A phenylalanine on a β-strand near the N terminus marks this site on YoeB, a putative bacterial mRNA interferase. Residues from nearby helices and loops make up the rest of the surface, and the binder was a nanobody. All structures and binding outcomes here were computed, and none was measured in an assay.

Target sequence: MEIVFLPKANDDLDFWKKSGNSIVQKKIHSLLLAISDSPFEGIGKPEPLKYNLTGKWSRRINSEHRIIYAVSEIEQIIKIYSLRGHYN

Starting nanobody: QVQLVESGGGLVQAGGSLRLSCAASGRTSGIVAMGWYRQAPGKQRELVAAIRDDGRTNFGDFVKGRFTISRGNAKNTVYLQMNSLSVEDTAVYYCAAIGPIGELEGSGLRISTQYWGQGTQVTVSS

This is the structural model for those sequences.
């Protein structure tokens, strides 16, 4: 399935590139590969989100930051919503 | 960057047909999918049809076999043939493309994003 960055995820990726934080960038890379291979299991404590985020999932970048994503079966894509910040 | 320009929208009577066209320009060599979404007033944007560079297609459930999607010879153009139109098909139709924005260092994993056209109005009168 194709991984598709939504607008906030594009901005977050640019933020991480400009930050020079190679540790976080490499972690994001590993997590995106894991999501592409098996969206609901693997590294980063994949967790289904609830309430206003039902249908989305998170993976842990570090204590502060998460990847927020969802699988669209009808579009046959994995949408990446965010690479920065922590769910409420 | 990729720019998308739609054409072919307009007014049509129920039961009628329209053909929408979308032309992509800019950095088109990395486009892996093109398609159409629609948004009626007060509703969420929803998938109508998509076609991938390998020829696979997928359609929104509401299409029910009435629409056909195809690519032009140069693969930079996508067409949506809409038949048996009803009032419920009235919406702004947006062309969309999935194309790369870069690669993650050392992975070969391509990062893609969606590009959008400005939209074309389709109005189906009873």
């Amino acid at each position: 399935m194709e991984i598709v960055f939504l607008p906030k995820a594009n901005d977050d990726l640019d933020f991480w590139k400009k930050s020079g934080n190679s540790i976080v960038q490499k972690k994001i890379h590993s997590l995106l590969l894991a999501i592409s291979d098996s969206p609901f299991e693997g590294i980063g404590k994949p967790e289904p989100l609830k309430y206003n985020l039902t249908g989305k999932w998170s993976r842990r970048i570090n204590s502060e930051h998460r990847i927020i994503y969802a699988v669209s079966e009808i579009e046959q894509i994995i949408k990446i919503y965010s690479l920065r910040g922590h769910y409420n | 960057q990729v720019q998308l320009v739609e054409s072919g929208g307009g007014l049509v009577q129920a039961g009628g047909s329209l053909r929408l066209s979308c032309a992509a320009s800019g950095r088109t060599s990395g486009i892996v999918a093109m398609g159409w979404y629609r948004q009626a007033p007060g509703k969420q944007r929803e998938l109508v049809a998509a076609i991938r560079d390998d020829g696979r297609t997928n359609f929104g459930d509401f299409v029910k076999g009435r629409f056909t999607i195809s690519r032009g010879n140069a693969k930079n153009t996508v067409y949506l043939q809409m038949n048996s139109l009803s009032v419920e098909d009235t919406a702004v139709y947006y062309c969309a493309a999935i194309g790369p924005i870069g690669e993650l260092e050392g992975s070969g994993l391509r990062i893609s994003t969606q590009y959008w056209g400005q939209g074309t109005q389709v109005t189906v009168s009873s």

Residues are numbered sequentially along each chain, without an antibody scheme, and belong to the nanobody unless marked as YoeB's. In the starting model, CDR3 lay along YoeB's Phe5 strand and reached its His29 helix, while CDR2 and the framework met its Ile74–Glu75 loop. Each design was built on, and compared with, the best so far, called the baseline.

## Design 1

Leu104→Phe and Glu105→Gly changed neighbors in CDR3. The leucine had rested against YoeB's His29 and Leu32, while the glutamate had no consistent partner. The variant showed improved predicted binding and became the baseline. Phe104 spread across YoeB's Leu13, Lys17, Gln25, Ile28 and His29, and Leu109 also reached that histidine. Either the broad ring or glycine's flexibility may have helped.

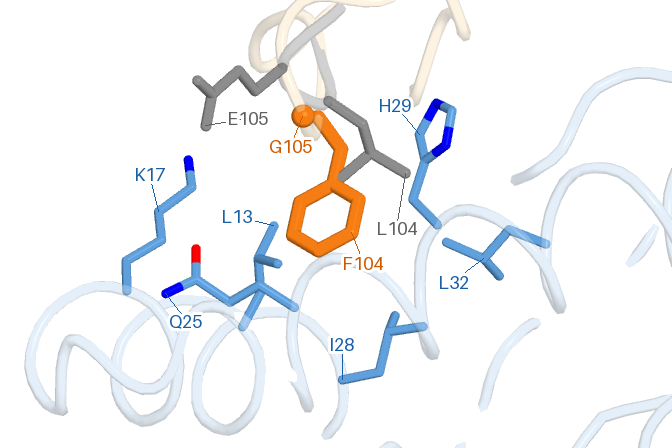
Leu104→Phe and Glu105→Gly, with old side chains gray, new ones orange, and YoeB residues, including Leu13, His29 and Leu32, blue. Dashes in these pictures mark polar contacts in a single prediction; the text goes by what most predictions agree on, which may be fewer bonds.

## Design 2

Arg110→Tyr, Thr113→Glu and Gln114→Glu all fell in CDR3. Arg110 had grazed YoeB's Glu2 and Ile3, Thr113 had hydrogen-bonded to its Phe5 backbone and Asn10, and Gln114 had leaned on its Val4. With these edits in place, predicted engagement was far worse than the baseline's, and no reliable pose emerged. Two carboxylates may have been costly to bury beside a largely nonpolar strand.

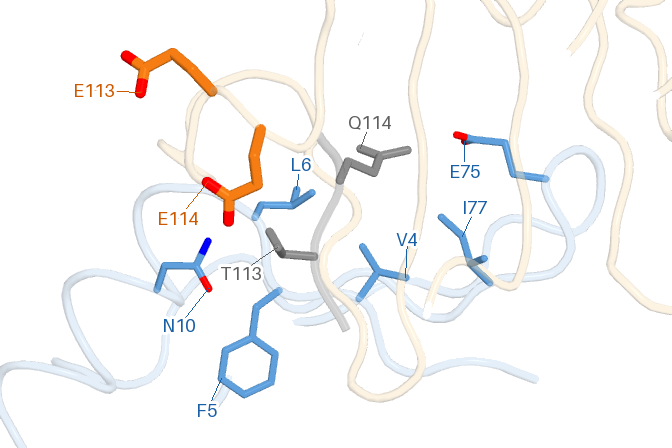
Thr113→Glu and Gln114→Glu, laid onto the baseline's pose, near YoeB's Val4, Phe5 and Asn10.

## Design 3

Thr113→Glu and Gln114→Glu were next combined with Asn58→Leu in CDR2, where the asparagine had hydrogen-bonded to the backbone of YoeB's Ile74. Computed association was strongly disfavored relative to the baseline, and the binder's placement was uncertain. The glutamates shared with Design 2 were the likeliest cause, though neither was tested alone.

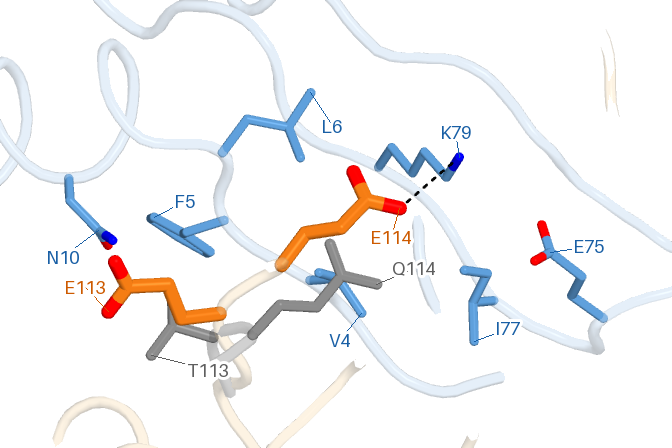
Thr113→Glu and Gln114→Glu beside YoeB's Val4, Phe5, Asn10 and Glu75.

## Design 4

Ser107→Gln and Ile111→Trp enlarged two CDR3 residues. The serine had hydrogen-bonded to YoeB's His29, and the isoleucine had sat against its Phe5. This variant showed greatly reduced predicted binding, without a dependable structure. An indole may have been too bulky beside the target's ring, although the glutamine could also have contributed.

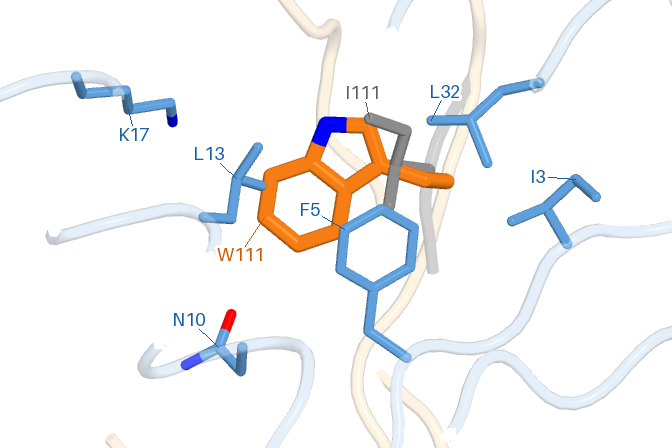
Ile111→Trp among YoeB's Ile3, Phe5, Leu13 and Leu32.

## Design 5

Gln114→Pro alone replaced a CDR3 side chain that had touched YoeB's Val4. With proline in place, the target was predicted to be engaged far less well, and contacts could not be assigned. Proline lacks an amide hydrogen and restricts the backbone, so it probably disturbed pairing with the target's strand.

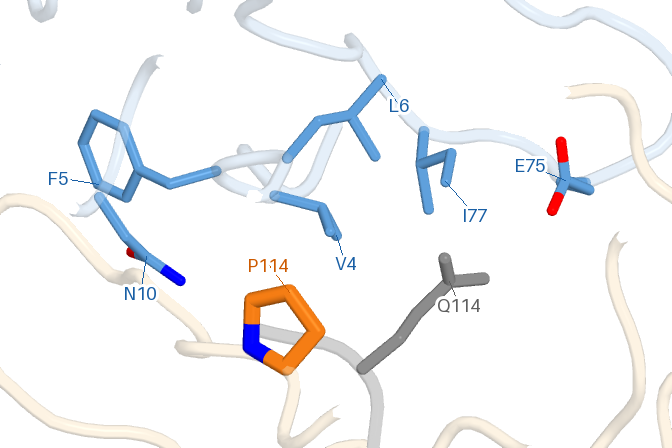
Gln114→Pro near YoeB's Val4, Phe5 and Leu6.

## Design 6

Phe59→Leu in CDR2 accompanied Ile101→Leu and Ser112→Met in CDR3. Phe59 had brushed YoeB's Ile74, and Ile101 had touched its Phe5. Ser112 had hydrogen-bonded to YoeB's Glu2 and paired backbones with its Ile3 and Phe5. Modelled association was disfavored relative to the baseline.

Leu101 shifted to YoeB's Asn10. Met112 met the target's Val4 and kept the bond to its Phe5, but lost those to its Glu2 and Ile3. Trading hydrogen bonds for a nonpolar contact may have explained the decline.

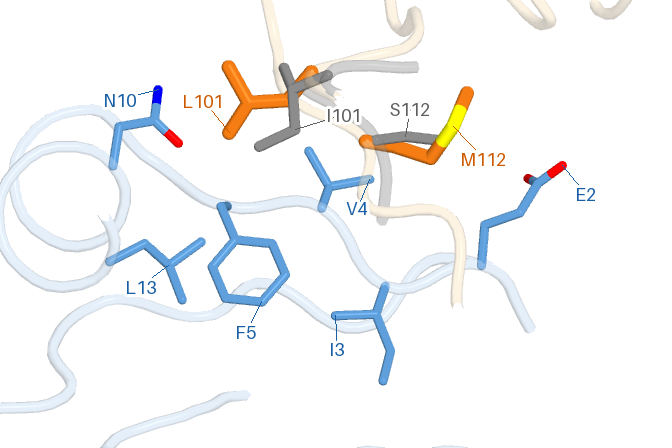
Ser112→Met and Ile101→Leu with YoeB's Glu2, Val4, Phe5 and Asn10.

## Design 7

Arg110→His and Ile111→Ala altered CDR3 where it had skimmed YoeB's Glu2 and Ile3 and covered its Phe5. The variant showed sharply reduced predicted binding and could not be placed reliably. Alanine was plausibly too small to cover the ring, though the histidine's effect was not separated.

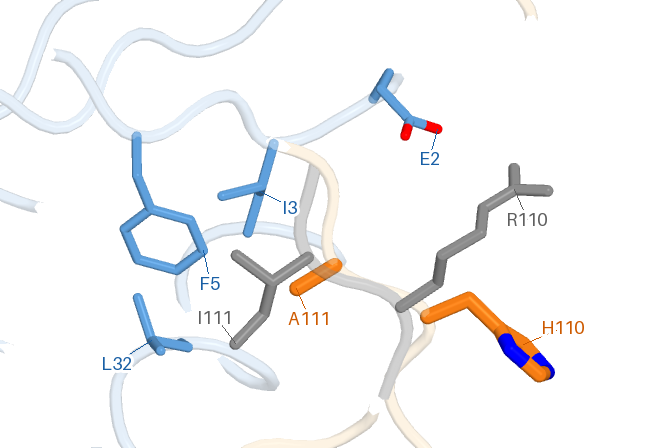
Ile111→Ala and Arg110→His beside YoeB's Glu2, Ile3 and Phe5.

## Design 8

Asn58→Gln lengthened the CDR2 amide bonded to YoeB's Ile74 backbone, and Phe104→Leu removed the CDR3 ring between its Leu13 and His29. With both in place, computed engagement was far worse, and the pose was unresolved. Leucine had been accommodated in the starting complex, so suspicion fell on glutamine, whose extra methylene might have misplaced the amide.

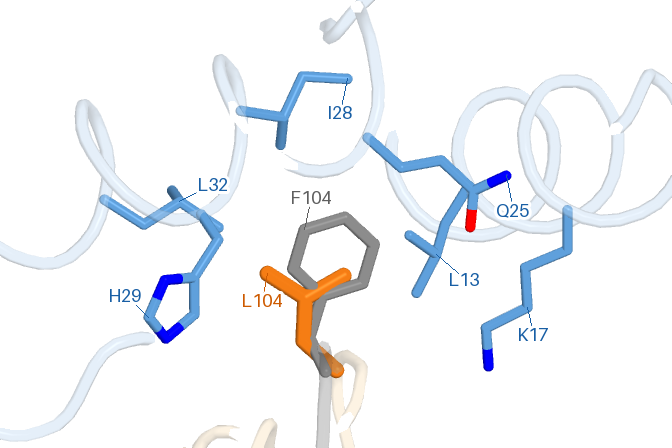
Phe104→Leu facing YoeB's Leu13, Ile28 and His29.

## Design 9

Thr113→Val put a methyl in place of the CDR3 hydroxyl that had bonded to YoeB's Phe5 backbone and Asn10. For this binder, predicted association was heavily disfavored, with no trustworthy pose. Valine nearly matches threonine in shape, so this single edit pointed to the hydroxyl, which probably satisfied a polar group on the target's backbone.

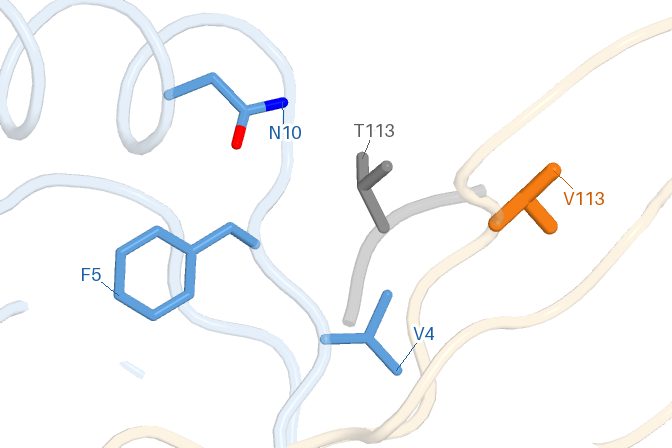
Thr113→Val, superimposed on the baseline's pose, with YoeB's Val4, Phe5 and Asn10.

## Design 10

Arg52→His in CDR2 came with Leu109→Val in CDR3. The arginine had only grazed YoeB's Gln76, whereas the leucine had nestled against its His29, Leu32 and Leu33. The variant showed much weaker predicted binding and no settled arrangement. Valine may have fallen short of the helix, although the histidine could have shared the blame.

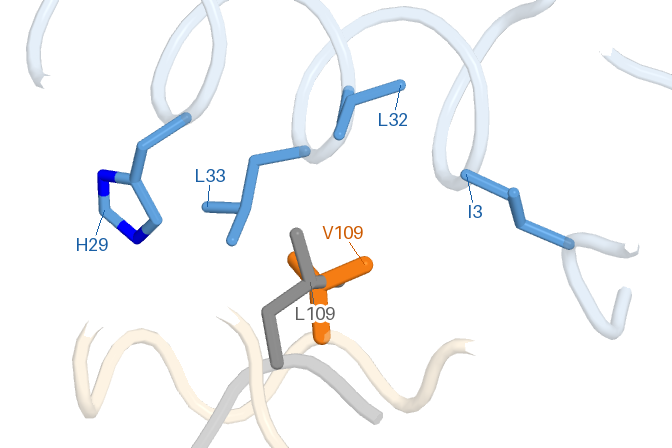
Leu109→Val by YoeB's Ile3, His29, Leu32 and Leu33.

## Design 11

Ile98→Met, Ile101→Trp and Ser107→Tyr changed CDR3 residues that had contacted YoeB's Val4, Phe5 and His29, respectively. With these in place, modelled engagement fell far below the baseline's, and the geometry was uncertain. Two large aromatics may have crowded the loop against the target.

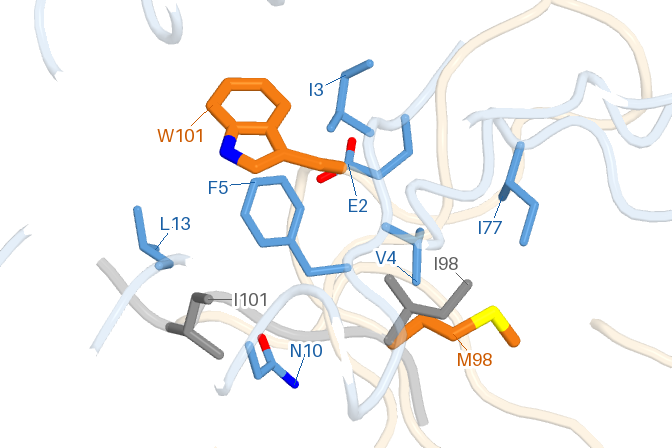
Ile101→Trp and Ile98→Met, laid onto the baseline's pose, near YoeB's Val4, Phe5 and Leu13.

## Design 12

Ala33→Arg changed a CDR1 residue with no regular target contact, and Gln114→Arg replaced a CDR3 partner of YoeB's Val4. Predicted association was disfavored relative to the baseline. Yet Arg33 hydrogen-bonded to the backbone of YoeB's Glu75 and Gln76, and Arg114 formed a salt bridge with that glutamate. These bonds perhaps failed to repay the cost of desolvating and ordering two long, charged side chains.

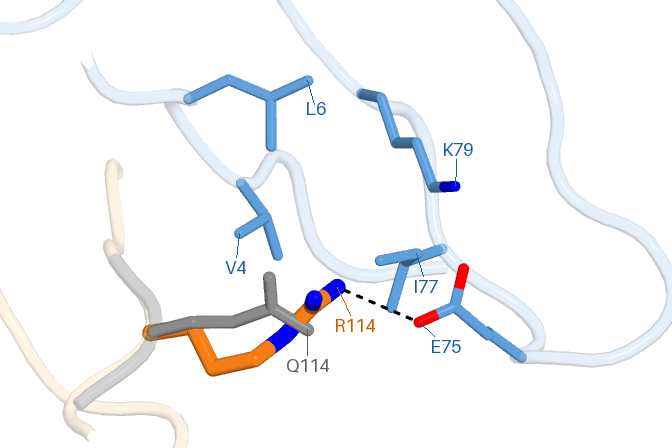
Gln114→Arg with YoeB's Val4, Glu75 and Lys79.

## Design 13

Asn58→Val and Phe104→Thr replaced the CDR2 amide bonded to YoeB's Ile74 and the CDR3 ring spanning its Leu13 and His29. The variant showed reduced predicted binding. Val58 touched YoeB's Ile74 without the hydrogen bond, and Thr104 made no lasting contact. Either loss could have mattered, since valine's side chain cannot hydrogen-bond and threonine offers little nonpolar reach.

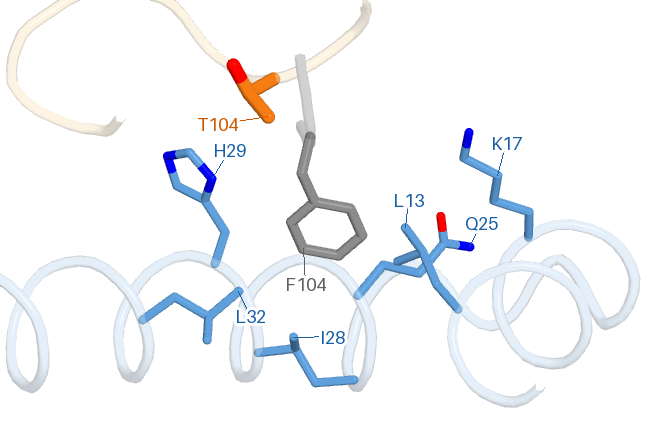
Phe104→Thr opposite YoeB's Leu13, Ile28 and His29.

## Design 14

Phe104→Thr, Arg110→Tyr and Thr113→Leu altered CDR3's contact with YoeB's helices, its light touch on YoeB's Glu2 and Ile3, and its bonds to YoeB's Phe5 and Asn10. With these edits, predicted engagement was far worse, leaving no credible pose. Loss of the Thr113 hydroxyl was a likely contributor, as in Design 9.

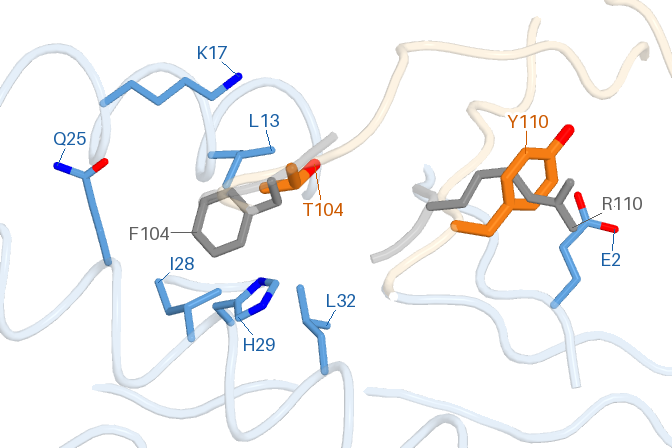
Phe104→Thr and Arg110→Tyr with YoeB's Glu2, Leu13 and His29.

## Design 15

Gly99→Ser added a small side chain at a CDR3 position without a stable target contact. Computed association was favored over the baseline, and the edit was carried forward. Ser99 found no regular partner on the target either, and Gln114 left YoeB's Val4, so the contacts did not explain the gain. Serine may have steadied the loop.

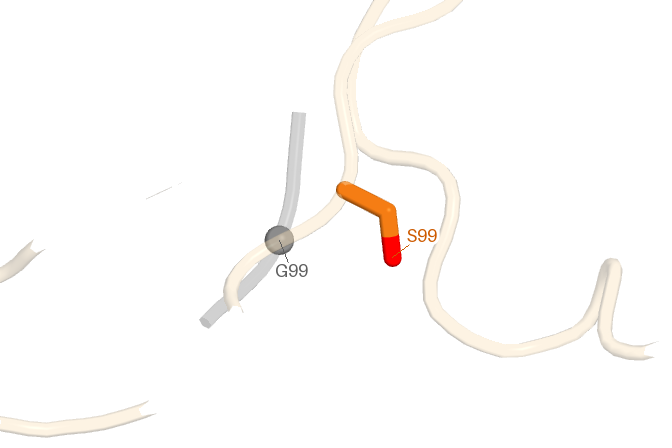
Gly99→Ser, with no YoeB residue close enough to be drawn.

## Design 16

Phe104→Leu was paired with Arg110→Tyr in CDR3. In the current baseline, the ring had touched YoeB's Leu13, Ile28, His29 and Leu32, and the arginine had brushed its Ile3. The variant showed improved predicted binding, and both edits were kept.

Leu104 still met YoeB's Leu13 and His29, while Tyr110 had no persistent target contact. Leu109 gained YoeB's Ile3, and Ser107 lost its hydrogen bond to YoeB's His29. The cause of the gain was unclear, but position 104 evidently did not require an aromatic ring.

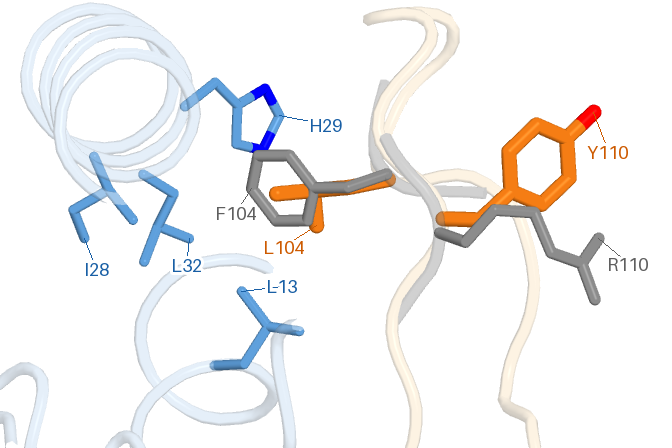
Phe104→Leu and Arg110→Tyr with YoeB's Leu13, Ile28, His29 and Leu32.

## Design 17

Arg52→Gln in CDR2 joined Leu109→Arg and Ser112→Ile in CDR3. Arg52 had skimmed YoeB's Glu75, Leu109 had lain among its Ile3, Leu32 and Leu33, and Ser112 had bonded to its Glu2 and strand backbone. With these in place, modelled engagement was far worse, and no pose was convincing. A charge in the hydrophobic patch and loss of the serine hydroxyl were both plausible causes.

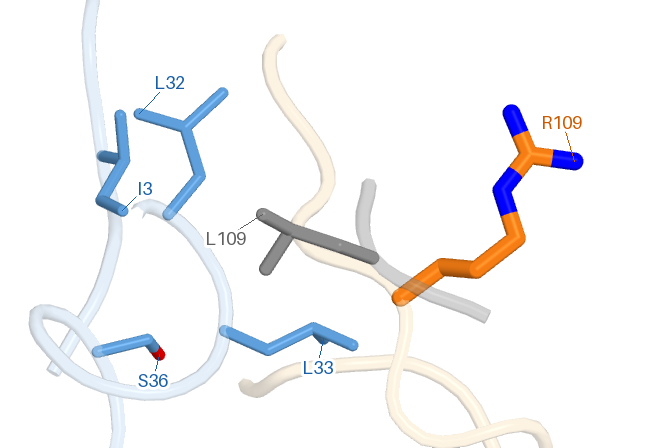
Leu109→Arg among YoeB's Ile3, Leu32, Leu33 and Ser36.

## Design 18

Phe59→Leu in CDR2, with Ile98→Thr and Ile111→Val in CDR3, made three side chains smaller. Phe59 had grazed YoeB's Ile74, Ile98 had touched its Val4, and Ile111 had covered its Ile3 and Phe5. Predicted association was favored, and this design became the baseline.

All three positions kept their partners. In the framework, Gln44 gained a hydrogen bond to YoeB's Lys56 and Trp116 met its Leu6, while Thr113 lost the bond to its Asn10. The trimmed side chains may together have let the nanobody settle differently.

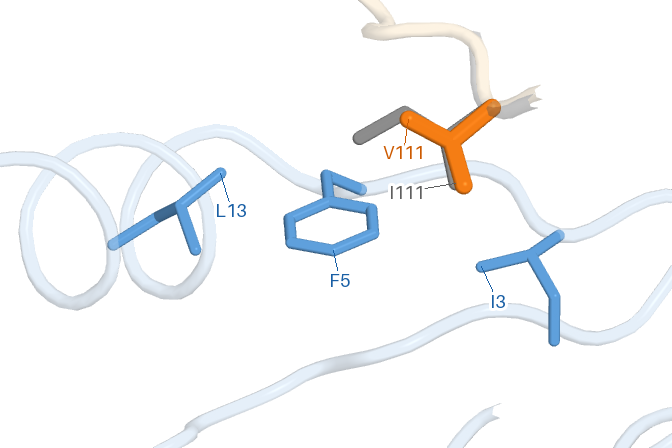
Ile111→Val beside YoeB's Ile3, Phe5 and Leu13.

## Design 19

Asn58→Asp introduced a charge where CDR2 had both touched YoeB's Ile74 and bonded to its backbone. The variant showed essentially unchanged predicted binding, and the baseline stayed. Asp58 kept the contact without the hydrogen bond, suggesting that this bond mattered little when the side chain's shape was preserved.

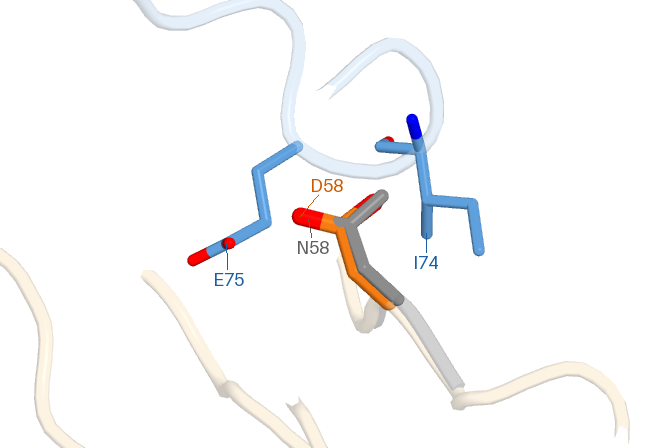
Asn58→Asp next to YoeB's Ile74 and Glu75.

## What the predictions favored

Design 18 was the best overall, with far better predicted binding than the start and a confidently modelled interface. It carried Phe59→Leu, Ile98→Thr, Gly99→Ser, Glu105→Gly, Arg110→Tyr and Ile111→Val, with position 104 back at leucine.

Final nanobody: QVQLVESGGGLVQAGGSLRLSCAASGRTSGIVAMGWYRQAPGKQRELVAAIRDDGRTNLGDFVKGRFTISRGNAKNTVYLQMNSLSVEDTAVYYCAATSPIGELGGSGLYVSTQYWGQGTQVTVSS

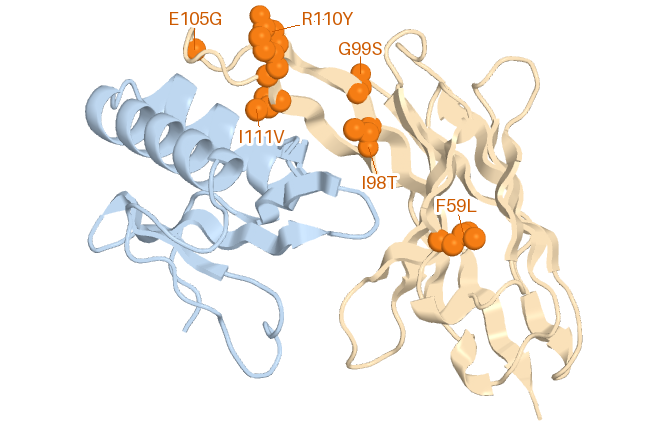
The whole final complex, with YoeB pale blue, the nanobody pale orange, and side chains that differ from the start as orange spheres.

The predictions favored a CDR3 that paired with YoeB's Ile3–Phe5 strand through the backbones of Ser112 and Gln114. Small hydroxyl side chains suited this stretch, with Ser112 bonding to YoeB's Glu2 and Thr113, the best-supported case, to its Phe5 backbone.

Around the strand, they favored moderate size: valine or isoleucine at 111 against YoeB's Phe5, threonine or isoleucine at 98 against its Val4, leucine at 109 against its Leu32 and Leu33, and leucine or phenylalanine at 104 against its Leu13 and His29. Asparagine or aspartate served at 58, while the unedited Tyr37, Gln44, Leu47 and Trp116 extended the interface onto the framework.

The clearest things to avoid were proline at 114 and loss of the hydroxyl at 113. Combined edits also argued, less directly, against charges at 109, 113 and 114, a shorter side chain at 104 or 109, larger nonpolar residues at 112, bulky ones at 101 and 107, and either extreme of size at 111.